Computed effects of side-chain swaps in a nanobody against a putative pterin-4-alpha-carbinolamine dehydratase

The target was a putative pterin-4-alpha-carbinolamine dehydratase from a Xanthomonadales bacterium, possibly one domain of the full protein. Enzymes of this family help recycle a pterin cofactor. Nothing here was measured at the bench: the structures and the binding effects were all computed, and whether any design truly binds is unknown.

Target sequence: MTELAKMHCQARQGEADRLPKSETHRWLAELPRWELSADGHSIVRNFKFPDFLTAVAFVNVLAAMAEAENHHPDLELGYGRCSVHFNTHDVGGLSLNDFICASKTDALYAASGADRE

Starting design, a nanobody (VHH): QVQLQQSGGGLVQAGGSLRLSCAASGRTDDILLMGWFRQAPGKEREFVGGIFFAGGATTYADSVRGRFTISRDDAKATVYLQMNSLKPEDTAVYYCATITLELVLSGGGDFLIWGQGTQVTVSS

Predicted structure:
């Protein structure tokens, strides 16, 4: 967990950079609040907030991290909530980048004080 | 780089008020949010409240909601914690902290810069 958050995303391409199923489950065990998608190609966490403005404010902080890592989530944003999805399109599934950025997202959420779960 | 200087604090009777200040210096245009944490003796550090610099949204821990208010002086990069209706259980060392764009961009995983801490003691 802390180790993932200290890593940096790297360019990932092709099946050589796609995580095998055993490695995917190993890293996911480090991130208990994240879930694997039904097709196994994404990880997702739903974040809660007291209102819409706070959710938008957190998304702006998350966007700064995503730009720094050059690895971007898909987002579903609504009143008091945001679903954050990571996948690595260029590998056709998940790479280590997805878990690195998920760990950093968790750290940002905790540090921002928006964590009401 | 950003440095945080705290001021305020001290001893107050229950029901009283205090105002804490956290002044940022250095590259203050990088600040994304500032907030307050506290640590009572023998307890873990806990979130108190915070303010996002874009848009001014504030968040508060349930234990202080309605009693504590965070405000910001944009011109001075200073955040204030107004603490009203203080209780003995509010006794703690209070830390301000900030997340900056530079820290997020560095990717080190430690996103918070901490102030030096300020003792608040609430007597019954």

Residues were numbered sequentially along each chain, so nanobody positions do not follow an antibody numbering scheme. In its modelled pose, the starting design sat across two helical stretches of the target, around Leu53 to Glu69 and Lys104 to Ser112, and reached the loop beyond them. From CDR1, Leu32 lay against target Val61 and Leu33 against target Ser112. From CDR2, Phe52 covered target Ala57, Val61 and Ser112. CDR3 supplied a largely greasy surface: Leu101, Val104 and Leu105 faced target Ala64, Met65 and Ala68, while Phe111 rested on target Lys104, Ala107 and Leu108. One feature looked awkward, as binder Arg65 sat near target Arg116, which has the same charge.

1. The first variant carried a single swap, Leu112His, near the end of CDR3. Predicted binding was greatly improved, and His112 was carried forward into the running best. Leu112 had packed against target Ala111, whereas His112 made no lasting contact. Elsewhere, binder Leu33 gained target Ala111, Phe47 gained target Arg116, and the Thr59 side chain hydrogen-bonded to the backbone of target Ser112. A polar side chain may simply suit this edge better than a greasy one, but the contacts at position 112 do not explain so large a gain.

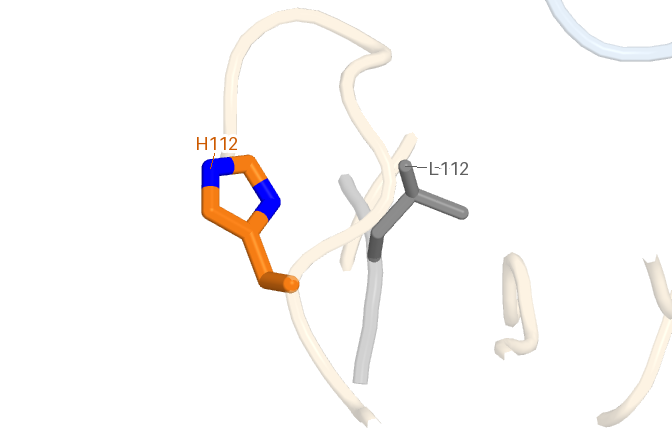
Close-up of Leu112His, with the old binder laid onto the new pose, the old side chain in gray and the new one in orange; target residues would be blue, but none is close enough to be drawn. Throughout, dashed lines are the polar contacts of just the one model drawn; the text counts only contacts that most of the models share.

2. The next variant combined Leu33Ile in CDR1, Thr58Lys in CDR2 and Gly108Pro in CDR3. It came out behind in the prediction, and the running best was kept. Leu33 had lain against target Ala111 and Ser112; Ile33 held Ser112 but exchanged Ala111 for Val61. Lys58, like Thr58, only grazed target Thr54. Pro108 kept a slight contact with target Lys6 but lost those with Met1, Ala5 and Ala107. Proline's rigidity may have suited the loop less well than glycine, though the three swaps were not separated.

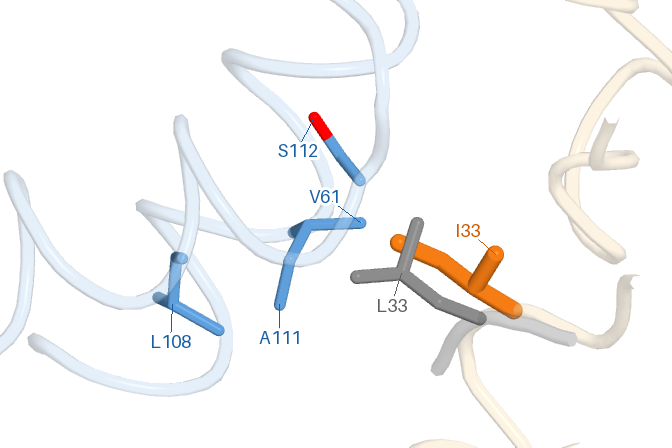
Close-up of Leu33Ile, with target Val61, Leu108, Ala111 and Ser112.

3. Three CDR3 swaps were made together: Leu101Trp, Leu105Thr and Phe111Val. Computed binding went down sharply, so none was kept. In the running best, Leu101 lay against target Ala64 and Ala68, Leu105 against target Ala68 and Glu69, and Phe111 against target Ala111. The backbone of Leu105 also hydrogen-bonded to target His8 and Lys104. The variant's pose was too uncertain for its new contacts to be read. One possible reason for the drop is that threonine offered a smaller, more polar surface than leucine.

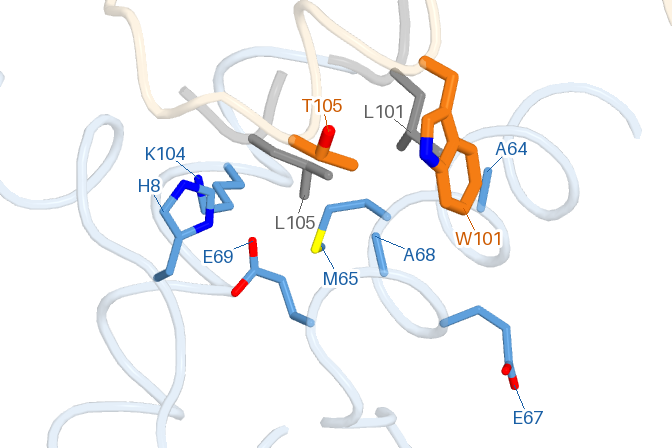
Close-up of Leu101Trp and Leu105Thr, with target His8, Ala64, Met65, Glu67, Ala68, Glu69 and Lys104.

4. This variant joined Leu33Ile in CDR1, Phe52Tyr in CDR2 and Leu103Pro in CDR3. The set was predicted to be strongly harmful and was dropped. Ile33 kept target Ser112 but lost Ala111. Tyr52 held all four of Phe52's partners, target Ala57, Phe58, Val61 and Ser112, and added a hydrogen bond to Ser112. Position 103 had no lasting contact before or after. Binder Thr59 also lost target Gly113 and Ala114. The contacts at position 52 do not account for the fall; rigid proline may have disturbed CDR3.

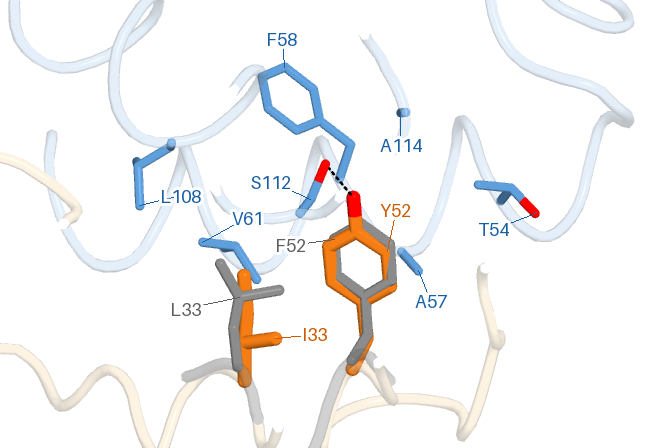
Close-up of Leu33Ile and Phe52Tyr, with target Thr54, Ala57, Phe58, Val61, Leu108, Ser112 and Ala114.

5. Here Ala57Val in CDR2 was combined with Ile99Val and Gly108Ala in CDR3. Predicted binding was improved, and all three swaps entered the running best. Binder Ala57 had made only slight contact with target Leu53, Thr54 and Ala57; Val57 packed against the last two. Val99 touched target Leu108 and Ala111 lightly, where Ile99 had packed on Ala111. Ala108 gave up its predecessor's slight contacts, while Phe111 gained target Ala5 and Lys104. The larger side chain at position 57 may have helped by covering more of the helix, but credit cannot be divided among the three.

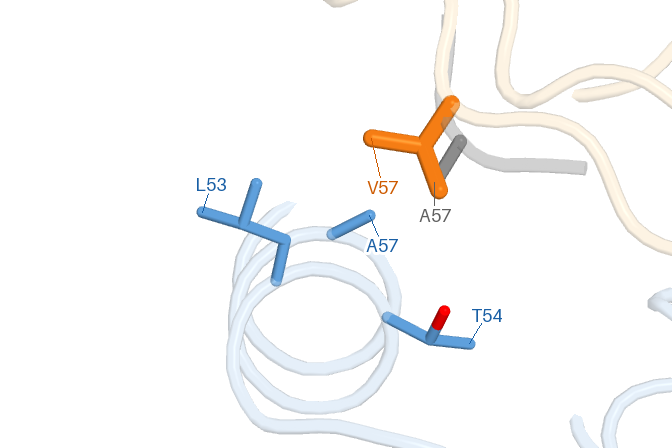
Close-up of Ala57Val, with target Leu53, Thr54 and Ala57.

6. A lone swap, Val57Gln, followed at the same CDR2 position. Predicted binding was essentially unchanged, so Val57 stayed in the running best. Val57 had covered target Thr54 and Ala57, while Gln57 covered target Leu53 and Ala57. Glutamine's longer chain probably supplied enough contact to offset its polarity, which suggests that this spot does not demand a purely greasy residue.

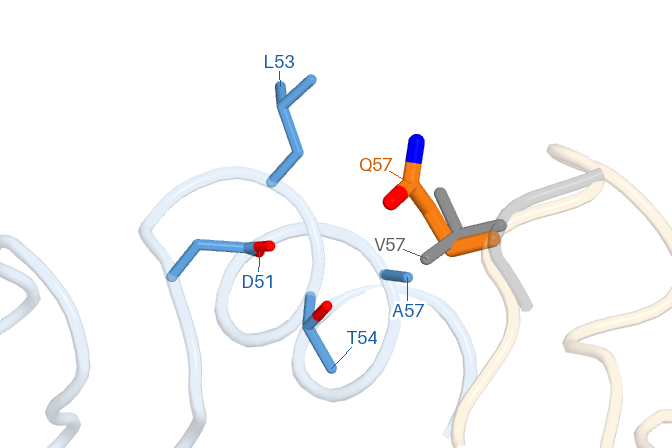
Close-up of Val57Gln, with target Asp51, Leu53, Thr54 and Ala57.

7. Two CDR3 swaps were paired, Gly107Phe and His112Met. The pair was predicted to be harmful and went no further. Gly107 had lightly touched target Ala5 and Lys6, whereas Phe107 lay against target His8. Met112 rested on target Ala111 just as His112 had, and Thr59 lost its contact with target Gly113. The bulk of phenylalanine in place of glycine may have cost more than its new contact returned, but a share of the loss could belong to Met112.

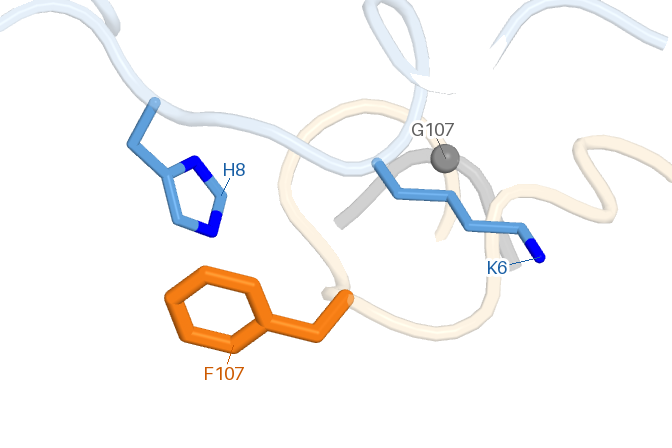
Close-up of Gly107Phe, with the old binder laid onto the new pose and target Lys6 and His8 drawn.

8. In CDR2, Phe52Tyr was tried together with Val57Leu. The variant fell far behind in the prediction, leaving the running best as it was. Tyr52 kept target Ala57 and Val61 but lost Phe58 and Ser112. Leu57 packed against target Leu53 and Thr54 and gave up Ala57. Binder Leu33 lost target Ala111, and the Thr59 side chain lost its hydrogen bond to the Ser112 backbone. Tyrosine's added hydroxyl may have been poorly matched to a mostly nonpolar patch, though Leu57 could have contributed.

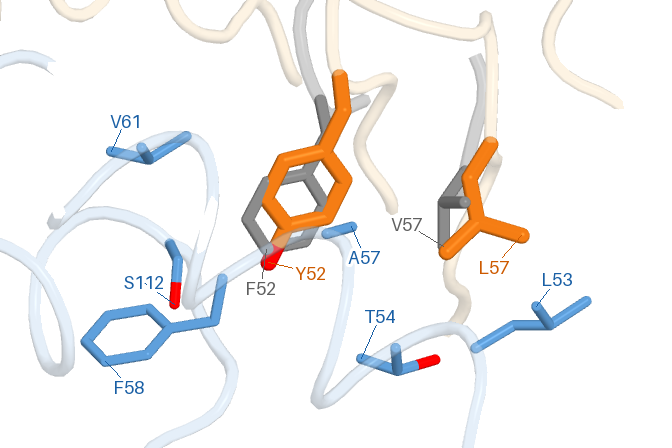
Close-up of Phe52Tyr and Val57Leu, with target Leu53, Thr54, Ala57, Phe58, Val61 and Ser112.

9. Gly56Asp, in CDR2, was tested alone. Computed binding went down, and Gly56 was retained. Neither residue had a lasting contact with the target, so any effect was indirect. Binder Leu33 lost target Ala111, Phe47 lost target Ser112, and the Thr59 side chain lost its hydrogen bond to the Ser112 backbone. Phe111 did gain target Leu108, and the His112 side chain gained a hydrogen bond to the Ala111 backbone. A larger, charged residue in place of glycine may have shifted the loop slightly.

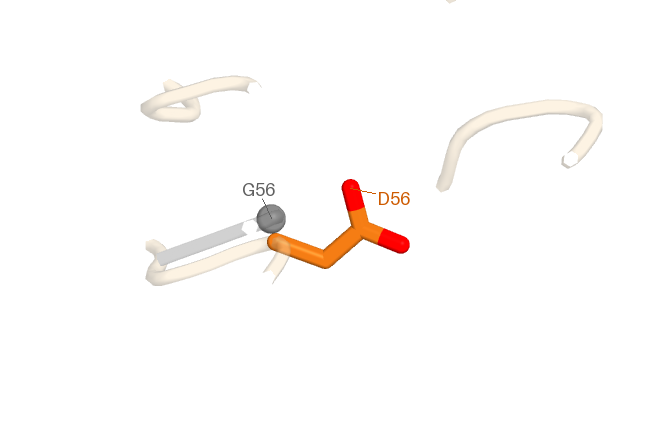
Close-up of Gly56Asp, with no target residue close enough to be drawn.

10. Asp30Ser and Leu33Phe in CDR1 were joined by Val99Ile in CDR3. Predicted binding was reduced, and the running best stood. Position 30 had no lasting target contact with either residue. Phe33 kept target Ser112 but lost Ala111, while Ile99 packed more fully, against target Ala111 and Ser112. Binder Phe52 lost target Phe58, and Val57 lost target Thr54. The bulkier Phe33 may have pushed neighboring contacts out of place, but the swaps were not tested apart.

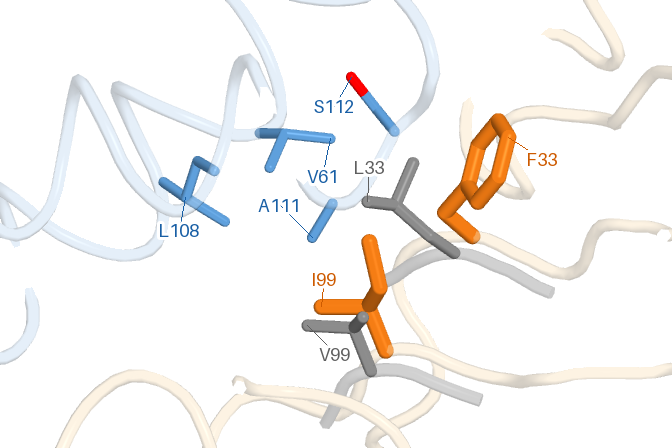
Close-up of Leu33Phe and Val99Ile, with target Val61, Leu108, Ala111 and Ser112.

11. Another CDR3 set held Val99Ile, Leu101Gly and Leu105Tyr. It was predicted to be strongly harmful and was set aside. Ile99 packed against target Ala111, but Gly101 lost the contact Leu101 had made with target Ala68. Tyr105 stayed on target Ala68, gave up Glu69, and kept only the backbone hydrogen bond to His8, not the one to Lys104. Losing the nonpolar side chain at position 101 is a likely part of the cost, although no swap was isolated.

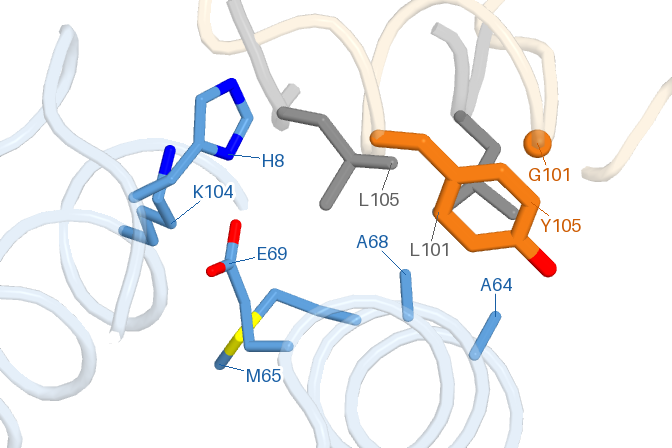
Close-up of Leu101Gly and Leu105Tyr, with target His8, Ala64, Met65, Ala68, Glu69 and Lys104.

12. Gly109Asp and Phe111Leu, both in CDR3, came next. The variant came out ahead in the prediction, and both swaps were carried forward. Gly109 had no lasting contact, whereas Asp109 formed a salt bridge with target Lys6. Leu111 lay against target Ala107 and Ala111, in place of Phe111's contacts with Ala5, Lys104 and Ala107. Some contacts were lost, including Phe47 with target Ser112. Pairing opposite charges at Lys6 is a plausible source of the gain, but Leu111 may share in it.

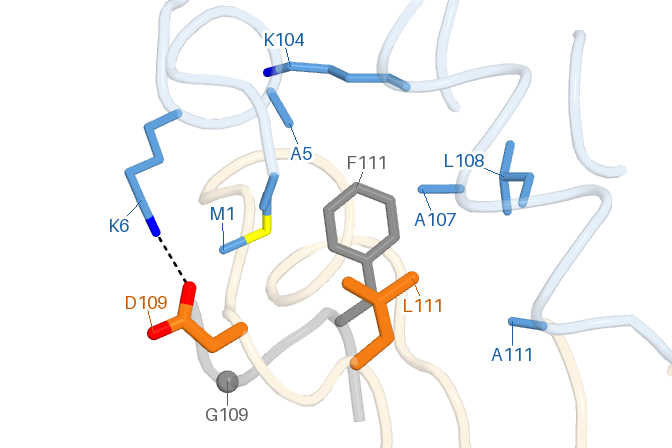
Close-up of Gly109Asp and Phe111Leu, with target Met1, Ala5, Lys6, Lys104, Ala107, Leu108 and Ala111.

13. Val99Ile, Leu105Phe and Gly107Ser were then combined in CDR3. Computed binding dropped by a large margin, and the running best was unchanged. Ile99 packed against target Ala111. Phe105 kept target Ala68 and Glu69 and added His8, but its backbone hydrogen bond moved from Lys104 to His8. Gly107 had made backbone hydrogen bonds to target Ala5 and Lys6; Ser107 kept only a side-chain hydrogen bond to the Lys6 backbone. Extra bulk in this closely packed loop may have been unwelcome, since side-chain contact at position 105 actually grew.

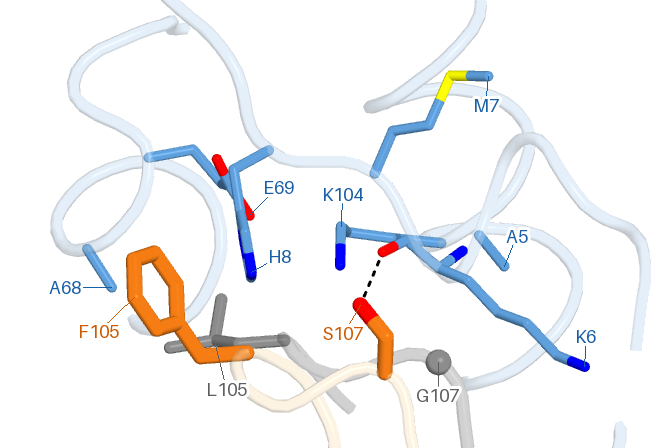
Close-up of Leu105Phe and Gly107Ser, with target Ala5, Lys6, Met7, His8, Ala68, Glu69 and Lys104.

14. This variant brought together Phe52Val in CDR2 and Val104Trp and Gly107Gln in CDR3. Predicted binding was greatly reduced, and the set was discarded. Before the swaps, Phe52 covered target Ala57, Phe58, Val61 and Ser112, Val104 lay on target Leu108, and Gly107 held its backbone hydrogen bonds to Ala5 and Lys6. The new pose was not reliable enough to show what replaced them. Valine is much smaller than phenylalanine and would be expected to cover less of the patch, but that is only one candidate cause.

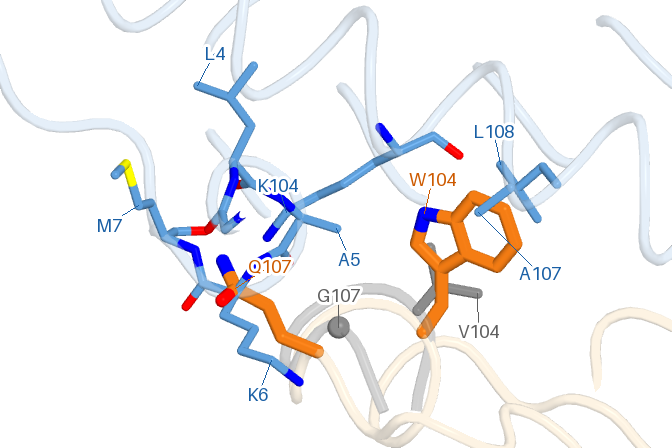
Close-up of Val104Trp and Gly107Gln, with the variant laid onto the earlier design's pose and target Glu3, Leu4, Ala5, Lys6, Met7, Lys104, Ala107 and Leu108 drawn.

15. Phe53Trp and Thr59Val in CDR2 were made alongside Ser106Lys in CDR3. Together they were predicted to be helpful, and all three joined the running best. Position 53 had no lasting target contact before or after. Thr59 had lightly touched target Thr54, Ser112, Gly113 and Ala114, whereas Val59 settled against Ala114. Lys106 made the same slight contacts with target Ala5 and Lys6 as Ser106. Valine's nonpolar surface suits alanine, which may explain part of the gain; the contacts give no clear role to the other two.

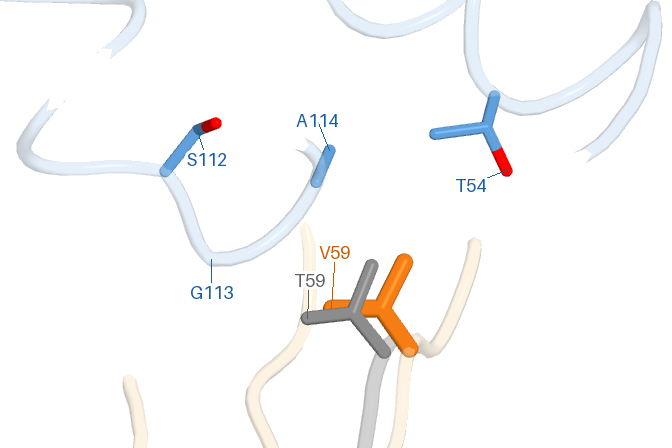
Close-up of Thr59Val, with target Thr54, Ser112, Gly113 and Ala114.

16. Val59Pro in CDR2 was grouped with Val104Phe and Leu105Gly in CDR3. The variant was far behind in the prediction and was not adopted. Pro59 left target Ala114 for Pro50. Phe104 broadened its contact from target Leu108 to Lys104 and Ala107 as well. Gly105 lost target Ala68 and Glu69, and its backbone hydrogen bond moved from Lys104 to His8. Removing leucine's nonpolar side chain probably hurt, and the wider reach of Phe104 did not make up for the combined losses.

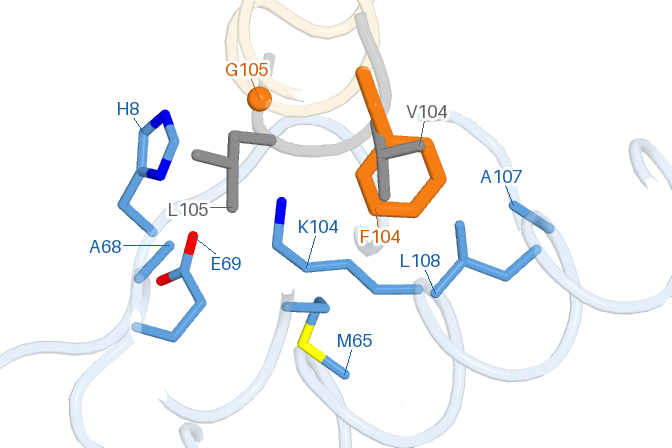
Close-up of Val104Phe and Leu105Gly, with target His8, Met65, Ala68, Glu69, Lys104, Ala107 and Leu108.

17. Val59Gln in CDR2 was combined with Gly107Phe and Asp109Lys in CDR3. Computed binding went down heavily, and the running best was retained. Gln59 gained contacts, lying against target Thr54 and Ala114 and hydrogen-bonding to Arg116. Phe107, however, lost both backbone hydrogen bonds made by Gly107, and Lys109 lost the salt bridge to target Lys6. Placing a positive charge where a negative one had paired with Lys6 is a likely contributor, though not an isolated one.

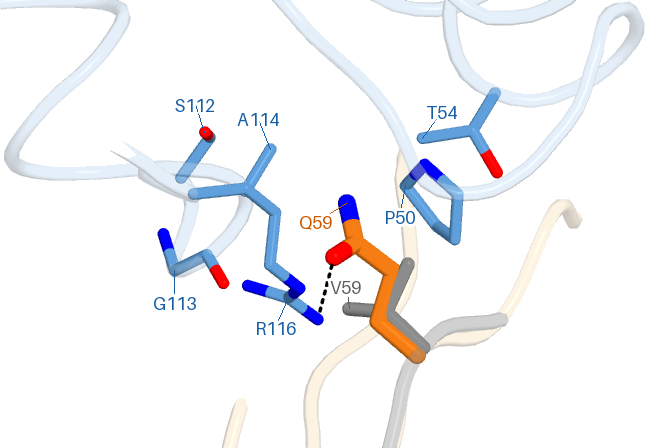
Close-up of Val59Gln, with target Pro50, Thr54, Ser112, Gly113, Ala114 and Arg116.

18. Val59Ile in CDR2 was joined by Leu101Met and Leu111His in CDR3. Predicted binding was reduced, and the three swaps were rejected. Ile59 kept target Ala114 and added Pro50, and Met101 kept target Met65 and added Ala64. His111 held target Ala107 but lost Met1, while binder Phe52 lost target Ala114. The more polar histidine may have been a poorer match than leucine for this nonpolar contact, but the other swaps could also have mattered.

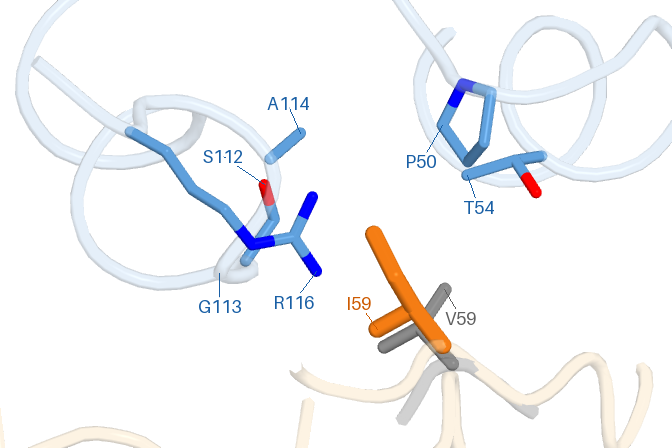
Close-up of Val59Ile, with target Pro50, Thr54, Ser112, Gly113, Ala114 and Arg116.

The overall best was the variant from paragraph 15. It was predicted to bind far better than the starting design, and its modelled interface was confident. It carried Phe53Trp, Ala57Val, Thr59Val, Ile99Val, Ser106Lys, Gly108Ala, Gly109Asp, Phe111Leu and Leu112His.

Final design: QVQLQQSGGGLVQAGGSLRLSCAASGRTDDILLMGWFRQAPGKEREFVGGIFWAGGVTVYADSVRGRFTISRDDAKATVYLQMNSLKPEDTAVYYCATVTLELVLKGADDLHIWGQGTQVTVSS

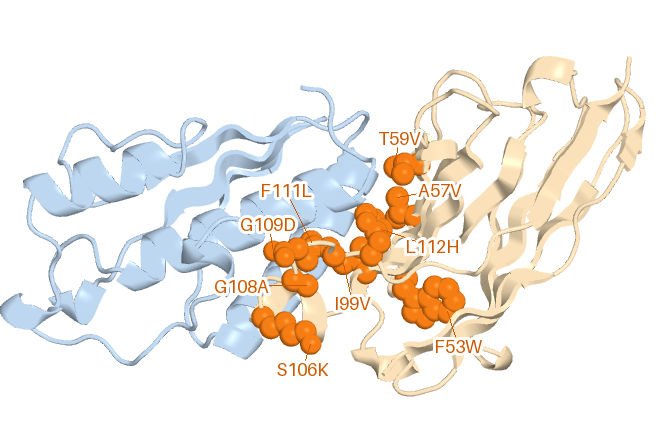
The whole final complex, with the target in pale blue, the binder in pale orange and the side chains that differ from the start as orange spheres.

What this target wants, as far as the predictions show, is a nonpolar surface across its helices with a few well-placed polar contacts at the edge. In CDR2, they favor Phe52 over target Ala57, Phe58 and Val61; variants with tyrosine or valine there all fell far behind, always alongside other swaps. Position 57 accepted valine or glutamine equally, while Gly56 is best left alone, since aspartate there was harmful by itself. Val59 against target Ala114 is favored over proline, glutamine or isoleucine, though none was tested singly. In CDR1, Leu33 is the safer choice over isoleucine or phenylalanine.

In CDR3, the predictions favor leucine at positions 101 and 105, facing target Met65, Ala68 and Glu69. Every replacement tried at either position, whether larger, smaller or more polar, belonged to a losing set. Gly107 is worth keeping for its backbone hydrogen bonds to target Ala5 and Lys6, and a negative charge at position 109 suits Lys6, where a positive one should be avoided. Leucine is favored at position 111. His112 has the firmest support, because it brought a large predicted gain on its own, even though its contacts do not explain why.